# Substitutions in an antibody Fv against a bacterial multi-ubiquitin domain-containing protein

The starting design was an antibody Fv that sat across strands, loops and a helix of its target, a bacterial multi-ubiquitin domain-containing protein, with all six CDRs making contact.

Target sequence: MSNEKSNRPELFIDNERYDWDKDTITGSELRELGSLPDDVEIYWKEPGNPDFPVENDTVVNLTQHPGPDRFSTQSVGSQAGA

Starting design: VH: QVQLVQSGAEVKKPGASVKVSCKASGYTFTDSAMHWVRQAPGQGLEWMGFIILSSGDTKYAQNFQDRVTMTRDTSISTAYMELSRLRSDDTAVYYCARQGVLPVNKGMDYWGQGTTVTVSS VL: DIVMSQSPSSLSASVGDRVTITCKSSQSLSQTPNKDRLVAWYQQKPGKSPKLLIYWVSNLESGVPDRFSGSGSGTDFTLTISSLQPEDFATYYCQQSVGSSTFGQGTKLEIK

The two are predicted to dock like this:
């Protein structure tokens, strides 16, 4: 356990771990951090609630809950096969 | 207490540019995005775009894509909207509005007081 | 861009009336999971900045009276005022924020 606020929330995008050095993250920042394509949708896995869509201007506060925040992606028009 | 304070009214001639400022206080400036919305006299609200205040990334409405520039100065917690090649139908009140942060995607929960821009020859 | 078509454009009503205002999106907001939750409603009085009333379709912003309610999904969204009060005479706007943001054209609610 650390009092250092520079040590910061880790988060997951599609089960891959990322370190982040701010208390909040936006959808645009998530796309850059995870190198996500423009055509994927991002969802925040909010405990006790349905997955929440994260738009580019959506701000997620990473310090509201103990433990890391988890995000998932979904391709627009998900592929059903060729 | 979140507060957004905008620059004062402006009178411009066609072809000029205007730059409106929006100074934020009462929250961590870079935790949010800032929207710009205008309203012509007697008309409805028209979304112009947003800027992500931490990164500076922007998204503009198609109607403004070639004339609007949104910037910010994080050292003074101030967002800016500049509209170029002004026309008389750009006469409007211009608002900044904060993207709400709790809960996520709450909508525009705090608005500036508005800046009247009048474009007349 | 998704167009939000708001109706009616104006409405006359009396104190105590139940008022319903609708917004219809040009395409379904539910094609992508949970995106139809990204609808908000705003109130604007003359000479004032807009005020957030409802977010996430049906959640009231802090300080908003419970006579206001919202509902909807997919393409159809509704703001209801269950018993109109004198301070509710204003213009109301819906907003979607899927990708870009767009407002409905507004509904002016006037005293009869």
């Amino acid at each position: 356990m650390s009092n250092e606020k520079s040590n910061r929330p880790e988060l997951f995008i599609d089960n891959e771990r990322y370190d982040w050095d701010k208390d909040t993250i936006t959808g645009s920042e998530l796309r850059e951090l995870g190198s996500l394509p423009d055509d994927v949708e991002i969802y925040w896995k909010e405990p006790g609630n349905p997955d929440f869509p994260v738009e580019n201007d959506t701000v997620v506060n990473l310090t509201q809950h103990p433990g890391p925040d988890r995000f998932s992606t979904q391709s627009v028009g998900s592929q059903a096969g060729a | 207490q979140v507060q957004l304070v905008q620059s004062g009214a402006e009178v411009k001639k066609p072809g000029a540019s205007v730059k409106v400022s929006c100074k934020a206080s009462g929250y961590t400036f870079t935790d949010s995005a800032m929207h710009w919305v205008r309203q012509a006299p007697g008309q409805g609200l028209e979304w112009m775009g947003f800027i992500i205040l931490s990164s500076g990334d922007t998204k503009y409405a198609q109607n403004f894509q070639d004339r609007v520039t949104m910037t910010r100065d994080t050292s003074i917690s101030t967002a800016y909207m500049e509209l170029s090649r002004l026309r008389s139908d750009d006469t409007a009140v211009y608002y900044c509005a904060r993207q709400g942060v709790l809960p996520v995607n709450k909508g525009m929960d705090y608005w500036g007081q508005g800046t009247t821009v009048t474009v007349s020859s | 861009d998704i167009v939000m078509s708001q109706s009616p454009s104006s409405l006359s009503a009396s104190v105590g009336d139940r008022v319903t205002i609708t917004c219809k999106s040009s395409q379904s907001l539910s094609q992508t999971p949970n995106k139809d939750r990204l609808v908000a409603w705003y109130q604007q009085k003359p000479g004032k900045s807009p005020k957030l009333l409802i977010y996430w379709v049906s959640n009231l912003e802090s300080g908003v009276p419970d006579r206001f309610s919202g509902s909807g999904s997919g393409t159809d969204f509704t703001l209801t005022i269950s018993s109109l009060q004198p301070e509710d005479f204003a213009t109301y706007y819906c907003q979607q924020s899927v990708g870009s943001s767009t407002f409905g054209q507004g509904t002016k609610l006037e005293i009869k």

Every structure and binding outcome here was predicted computationally, and none was measured. Residues are numbered sequentially along each chain.

Heavy-chain Ala33, His35, Phe50, Ile52 and Gln99 surrounded target Asp57, while CDR-H3 lay against a hydrophobic patch that included target Trp44, Phe52 and Val60. The light chain covered target Pro53 and met two acids, Glu41 and Glu55, both salt-bridged to light-chain Lys35. Each candidate was built on and compared with the template, the best design up to that point, and its substitutions were kept only if it improved on it.

## Light-chain W56I and V98H

Together, light-chain W56I and V98H were predicted to destabilize the complex. Trp56 in CDR-L2 had rested on target Phe52, while Val98 in CDR-L3 only grazed target Glu55. The candidate could not be placed reliably, so lost aromatic packing is no more than a plausible explanation.

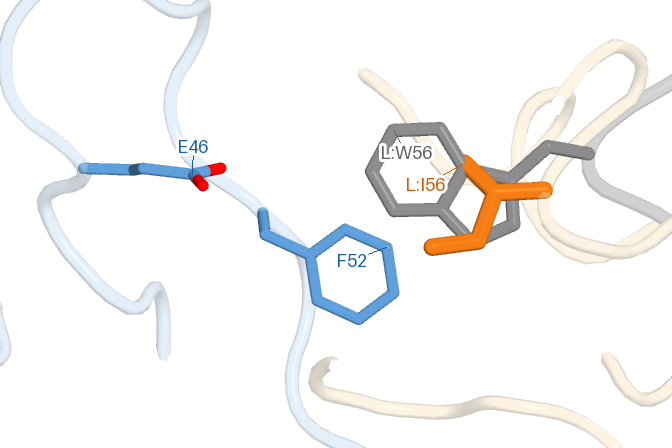
Light-chain W56I, with the old side chain in gray, the new one in orange, and target Glu46 and Phe52 in blue. Dashes in these pictures mark polar contacts in a single prediction; a bond that most other predictions lack is treated as absent in the text.

## Heavy-chain I52L and light-chain L60R

Heavy-chain I52L with light-chain L60R was predicted to destabilize the complex severely. Ile52 in CDR-H2 had lain against target Thr26 and Asp57, whereas Leu60 in CDR-L2 had no consistent partner. Moving a side-chain branch can spoil a close fit, but no dependable binding arrangement emerged to separate the two effects.

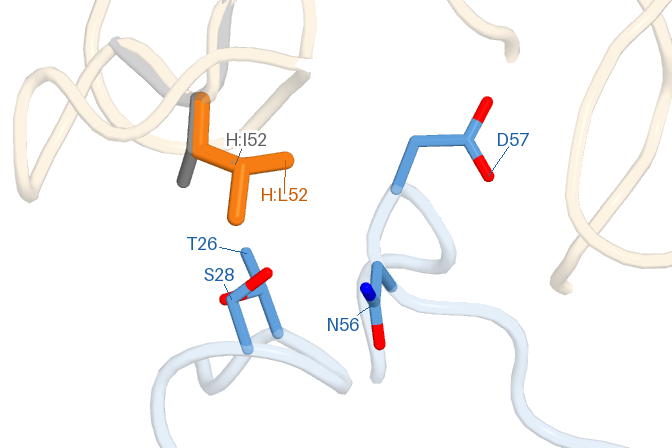
Heavy-chain I52L, overlaid on the template's pose, near target Thr26, Ser28, Asn56 and Asp57.

## Heavy-chain S55N and light-chain W56M

Pairing heavy-chain S55N with light-chain W56M was predicted to stabilize the complex greatly, and this candidate became the template. Ser55 in CDR-H2 had made no lasting contact, but asparagine hydrogen-bonded to Ser28 and Glu32 on the target helix. Its amide reaches farther than a serine hydroxyl and offers both a donor and an acceptor.

Methionine preserved the packing on target Phe52. Elsewhere, the backbone of heavy-chain Thr30 gained a hydrogen bond to target Lys22, and light-chain Lys35 lost its packing on target Glu41. The helix bonds seem the likeliest source of the gain, although S55N was never tested alone.

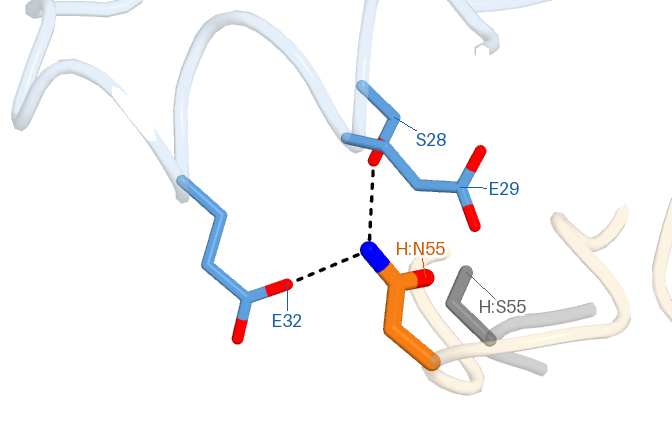
Heavy-chain S55N beside target Ser28, Glu29 and Glu32.

## Heavy-chain S32Y and F50R

A large destabilization was predicted for heavy-chain S32Y and F50R. Ser32 in CDR-H1 had brushed target Val59, and Phe50 in CDR-H2 had covered target Asn56 and Asp57. Arginine might look a natural partner for that aspartate, but the candidate found no convincing orientation. Losing the flat ring or crowding in a tyrosine could each have been responsible.

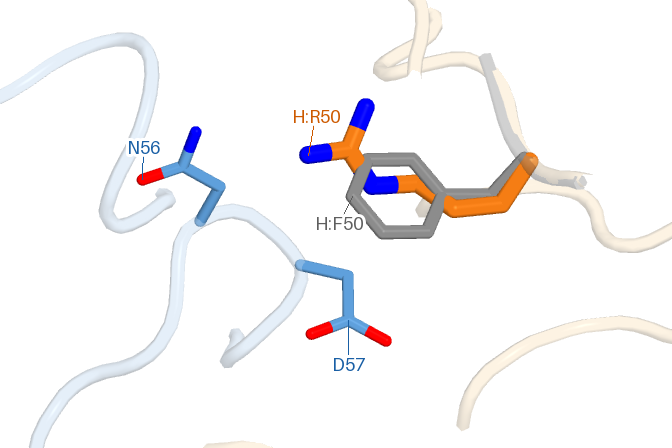
Heavy-chain F50R, superimposed on the template's pose, with target Asn56 and Asp57.

## Heavy-chain V104N and light-chain S97Y

Heavy-chain V104N and light-chain S97Y were predicted to destabilize the complex sharply. Val104 in CDR-H3 had nestled against target Trp44, Phe52 and Val60. Asparagine kept Val60 and hydrogen-bonded to target Asn61 and Gln64, but left both rings as the Fv shifted. In CDR-L3, Ser97 had skimmed target Glu55, and tyrosine found no regular partner. The polar bonds may have been poor compensation for hydrophobic packing.

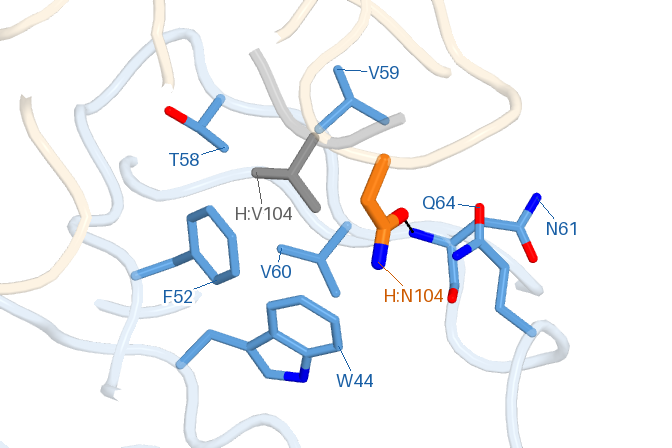
Heavy-chain V104N among target Trp44, Phe52, Val60, Asn61 and Gln64.

## Heavy-chain K106N and light-chain K35R

The combination of heavy-chain K106N and light-chain K35R was predicted to stabilize the complex, and both entered the template. Neither residue at heavy-chain 106, in CDR-H3, held a contact. In CDR-L1, arginine kept the salt bridge to target Glu55 and the packing on Pro53, gave up the bridge to Glu41, and lay against both glutamates.

CDR-H3 also resettled, with Leu102 picking up target Trp44 as Val104 left Trp44 and Phe52. The benefit could have come from arginine's broader charged group, from this repacking, or from both.

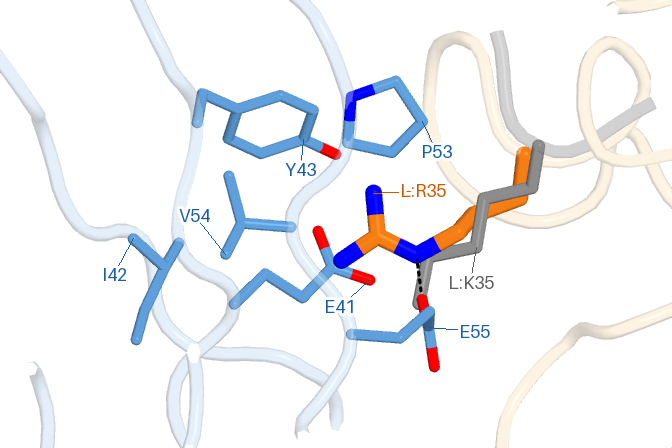
Light-chain K35R with target Glu41, Tyr43, Pro53 and Glu55.

## Heavy-chain P103I and light-chain P33M

Replacing two prolines, through heavy-chain P103I and light-chain P33M, was predicted to destabilize the complex strongly. The local contacts did not explain it: isoleucine still met target Gln64, and methionine kept a backbone hydrogen bond to target Tyr43 while adding packing there. However, heavy-chain Leu102 ceded target Trp44 and Phe52 to heavy-chain Val104. Proline restricts the backbone, so either substitution may have loosened a useful loop shape.

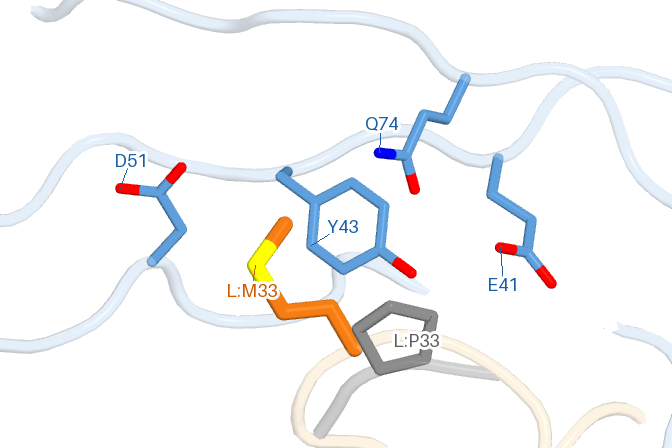
Light-chain P33M near target Glu41, Tyr43, Asp51 and Gln74.

## Heavy-chain I52L and light-chain T32R

Destabilization was predicted when heavy-chain I52L was combined with light-chain T32R. Isoleucine had touched target Thr26, Ser28 and Asp57, whereas leucine reached only Asp57, and heavy-chain Asn55 lost its bond to Ser28. In CDR-L1, arginine turned threonine's packing on target Glu41 into a salt bridge, which apparently could not offset the looser CDR-H2 fit.

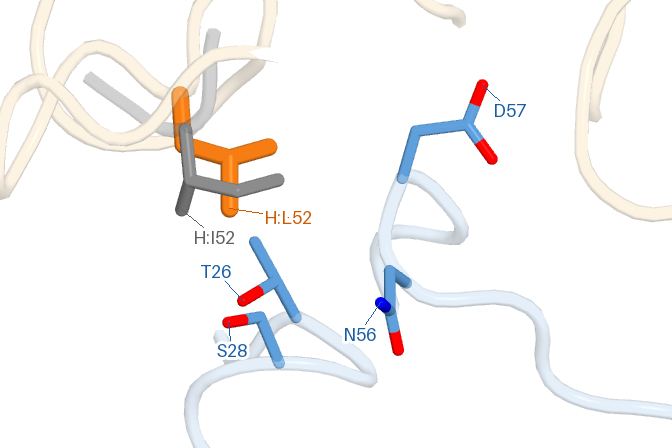
Heavy-chain I52L beside target Thr26, Ser28, Asn56 and Asp57.

## Heavy-chain S32H and light-chain R37E

Heavy-chain S32H plus light-chain R37E was predicted to destabilize the complex substantially. Ser32 had lightly touched target Val59, and Arg37 in CDR-L1 had skirted target Pro50, Asp51 and Phe52. Neither replacement held a contact, and the Fv moved, losing backbone hydrogen bonds to target Thr24 and Tyr43. Bulk at heavy-chain 32 would fit the S32Y result too, though a new acid near target Asp51 is equally suspect.

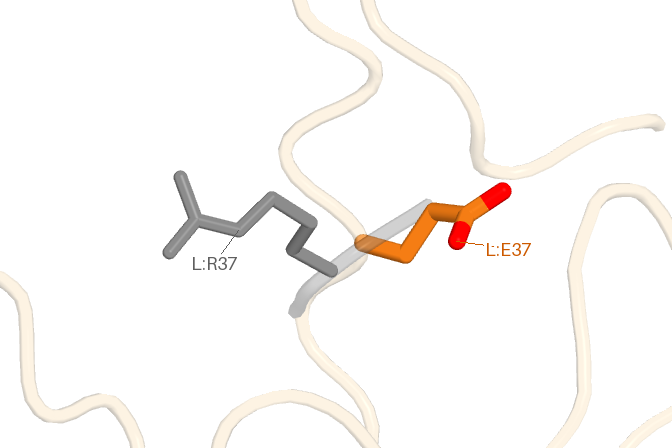
Light-chain R37E, with the template laid onto the candidate's pose and no target residue close enough to draw.

## Heavy-chain I52T and light-chain L38W

For heavy-chain I52T with light-chain L38W, the prediction was a far less stable complex. Threonine retains isoleucine's branching but offers less nonpolar surface to target Thr26, Ser28 and Asp57. Tryptophan may have been too large where Leu38, in CDR-L1, had fitted against target Pro53 and Glu55. The placement was too uncertain to check either idea.

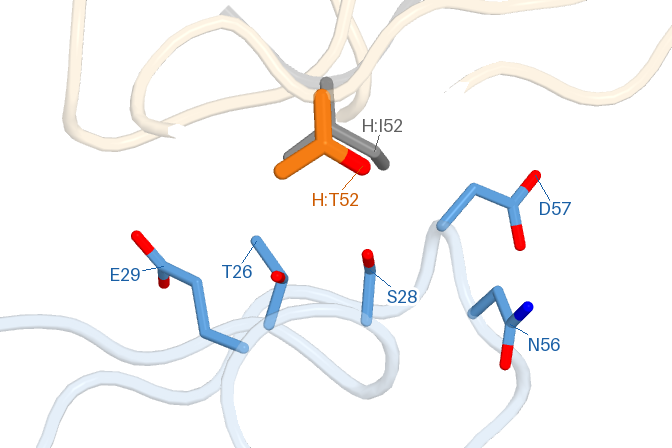
Heavy-chain I52T with target Thr26, Ser28, Glu29, Asn56 and Asp57.

## Light-chain M56W and S97H

Light-chain M56W and S97H were predicted to stabilize the complex, and both were carried forward. Methionine had reached only target Phe52, but the restored tryptophan spread across Pro50, Asp51, Phe52 and Pro53. Histidine exchanged serine's glancing contact with target Glu55 for packing and a hydrogen bond to target Asp57. Both plausibly helped, and the result suggests that methionine had not driven the earlier gain.

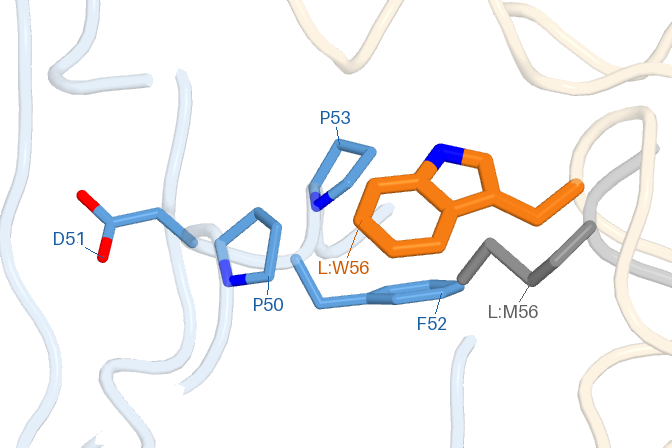
Light-chain M56W against target Pro50, Asp51, Phe52 and Pro53.

## Heavy-chain L102I and light-chain T32K

Heavy-chain L102I and light-chain T32K were predicted to destabilize the complex. Isoleucine retained leucine's backbone bonds with target Val59 and Asn61 and its packing on Trp44 and Val60, but missed Phe52. Lysine gave up threonine's hydrogen bonds to target Glu41 and Tyr43 for marginal contacts. Either loss could account for the decline.

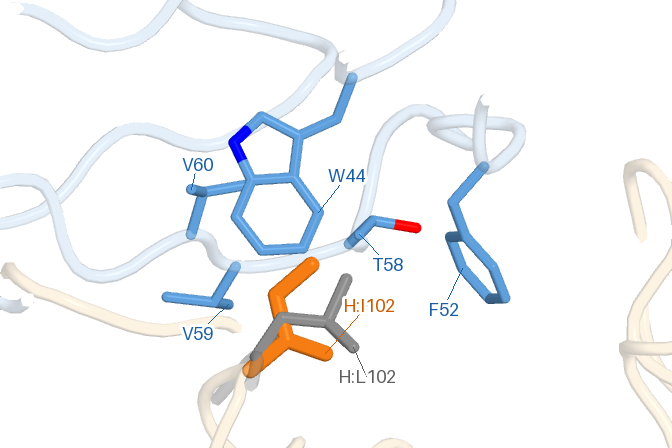
Heavy-chain L102I among target Trp44, Phe52, Thr58, Val59 and Val60.

## Light-chain T32R and R35K

Light-chain T32R with R35K left predicted stability essentially unchanged, so the template stayed. Arg32 leaned on target Val76 in place of threonine's bonds to target Glu41 and Tyr43. Lys35 matched the template's arginine, which by now bridged both target Glu41 and Glu55. Either basic residue seemed serviceable at light-chain 35, though opposing effects might have cancelled.

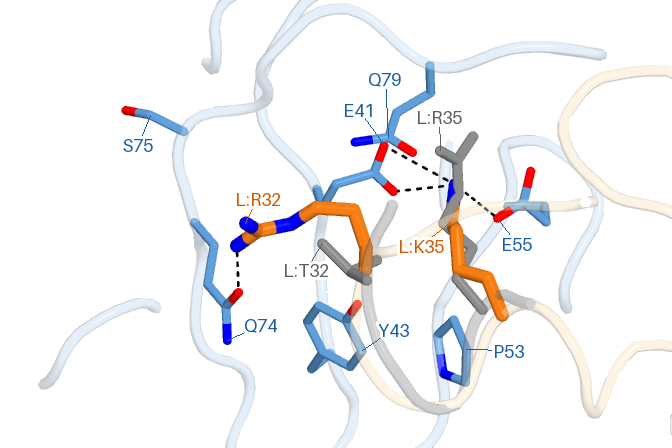
Light-chain T32R and R35K near target Glu41, Tyr43, Pro53 and Glu55.

## Heavy-chain F50Y and L102D

Severe destabilization was predicted for heavy-chain F50Y and L102D, and no trustworthy binding geometry emerged. Aspartate would put a charge where leucine had met target Trp44, Phe52 and Val60, probably at a high cost in lost hydration. Tyrosine's extra hydroxyl might also have crowded target Asn56 and Asp57.

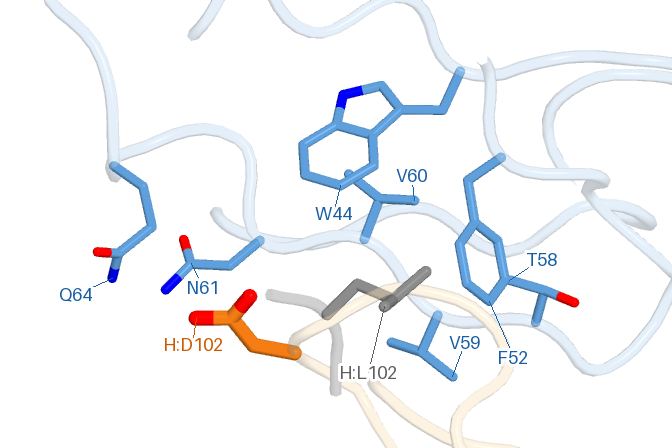
Heavy-chain L102D, laid onto the template's pose, with target Trp44, Phe52, Val59, Val60 and Asn61.

## Heavy-chain N55R and light-chain V98Y

Heavy-chain N55R with light-chain V98Y was predicted to destabilize the complex greatly. Arginine kept the hydrogen bond to target Ser28, replaced the one to Glu32 with a salt bridge, and lay along the helix. Tyrosine bonded to target Glu41 and pressed on Glu55, which valine had hardly reached. These favorable-looking contacts did not explain the outcome.

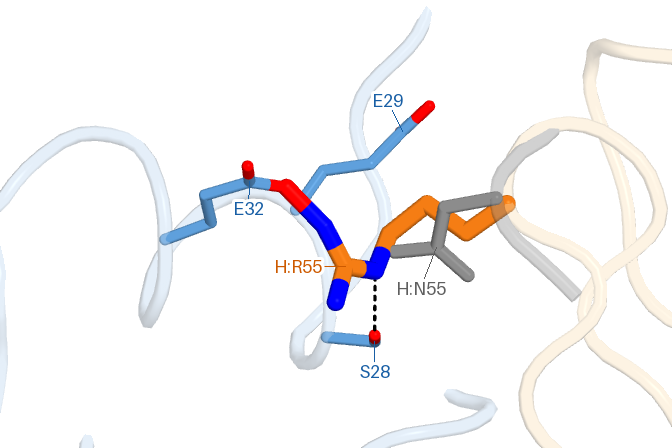
Heavy-chain N55R beside target Ser28, Glu29 and Glu32.

## Heavy-chain A33N and P103V

Heavy-chain A33N and P103V were predicted to leave the complex much less stable. Ala33 in CDR-H1 had tucked against target Asp57, and Pro103 in CDR-H3 against target Trp44 and Gln64. The candidate could not be positioned with confidence. Asparagine may have overfilled a small space, while valine, like isoleucine before it, may have relaxed the loop.

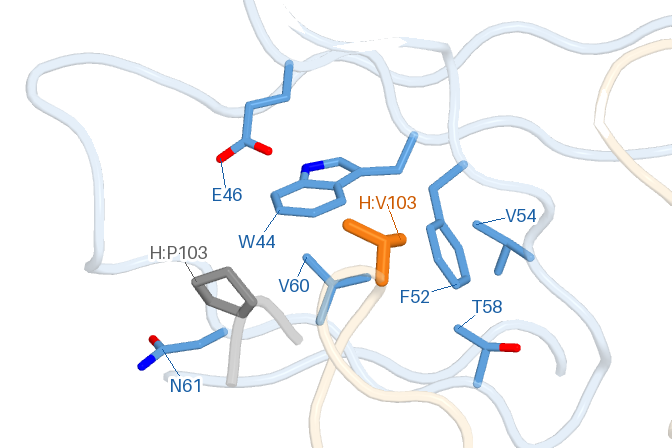
Heavy-chain P103V, overlaid on the template's pose, near target Trp44, Phe52, Val60 and Asn61.

## The best design and what the target favors

The best design came from the light-chain M56W and S97H candidate and was predicted to form a far more stable complex than the start. It carried heavy-chain S55N and K106N and light-chain K35R and S97H, with light-chain 56 back at its original tryptophan.

Final design: VH: QVQLVQSGAEVKKPGASVKVSCKASGYTFTDSAMHWVRQAPGQGLEWMGFIILSNGDTKYAQNFQDRVTMTRDTSISTAYMELSRLRSDDTAVYYCARQGVLPVNNGMDYWGQGTTVTVSS VL: DIVMSQSPSSLSASVGDRVTITCKSSQSLSQTPNRDRLVAWYQQKPGKSPKLLIYWVSNLESGVPDRFSGSGSGTDFTLTISSLQPEDFATYYCQQHVGSSTFGQGTKLEIK

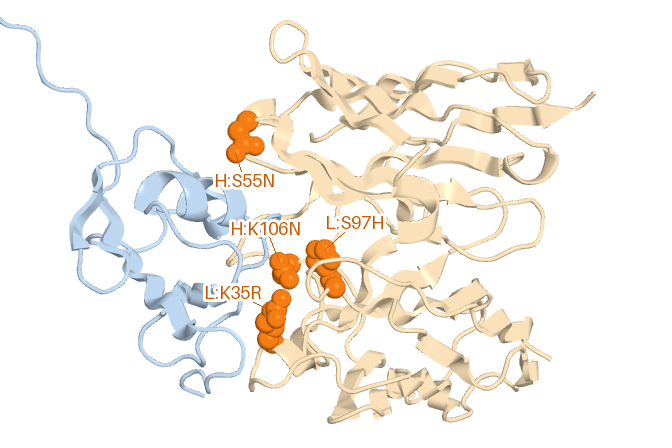
The whole final complex, with the target in pale blue, the binder in pale orange, and side chains that differ from the start as orange spheres.

Because substitutions came in pairs, preferences at single positions remain inferences. Around target Asp57, the predictions favored a close enclosure of small heavy-chain Ala33, aromatic Phe50 and branched Ile52, with hydrogen bonds from heavy-chain His35 and light-chain His97. On the target helix they favored compact polar groups, heavy-chain Ser54 and Asn55.

The patch formed by target Trp44, Phe52 and Val60 suited nonpolar heavy-chain Leu102 and Pro103, with the broad ring of light-chain Trp56 over the adjoining loop. Target Glu41 and Glu55 suited a basic residue at light-chain 35, supported by a hydrogen-bonding threonine at light-chain 32.

The predictions went against candidates that put polar residues at heavy-chain 102 or 104, replaced heavy-chain Pro103 or light-chain Pro33, enlarged heavy-chain 32 or 33, or altered heavy-chain Phe50 or Ile52 even conservatively. Although this surface is acidic, no candidate that added a lysine or arginine at a neutral position improved predicted binding, so the predictions favored close fit and well-placed hydrogen bonds over extra positive charge.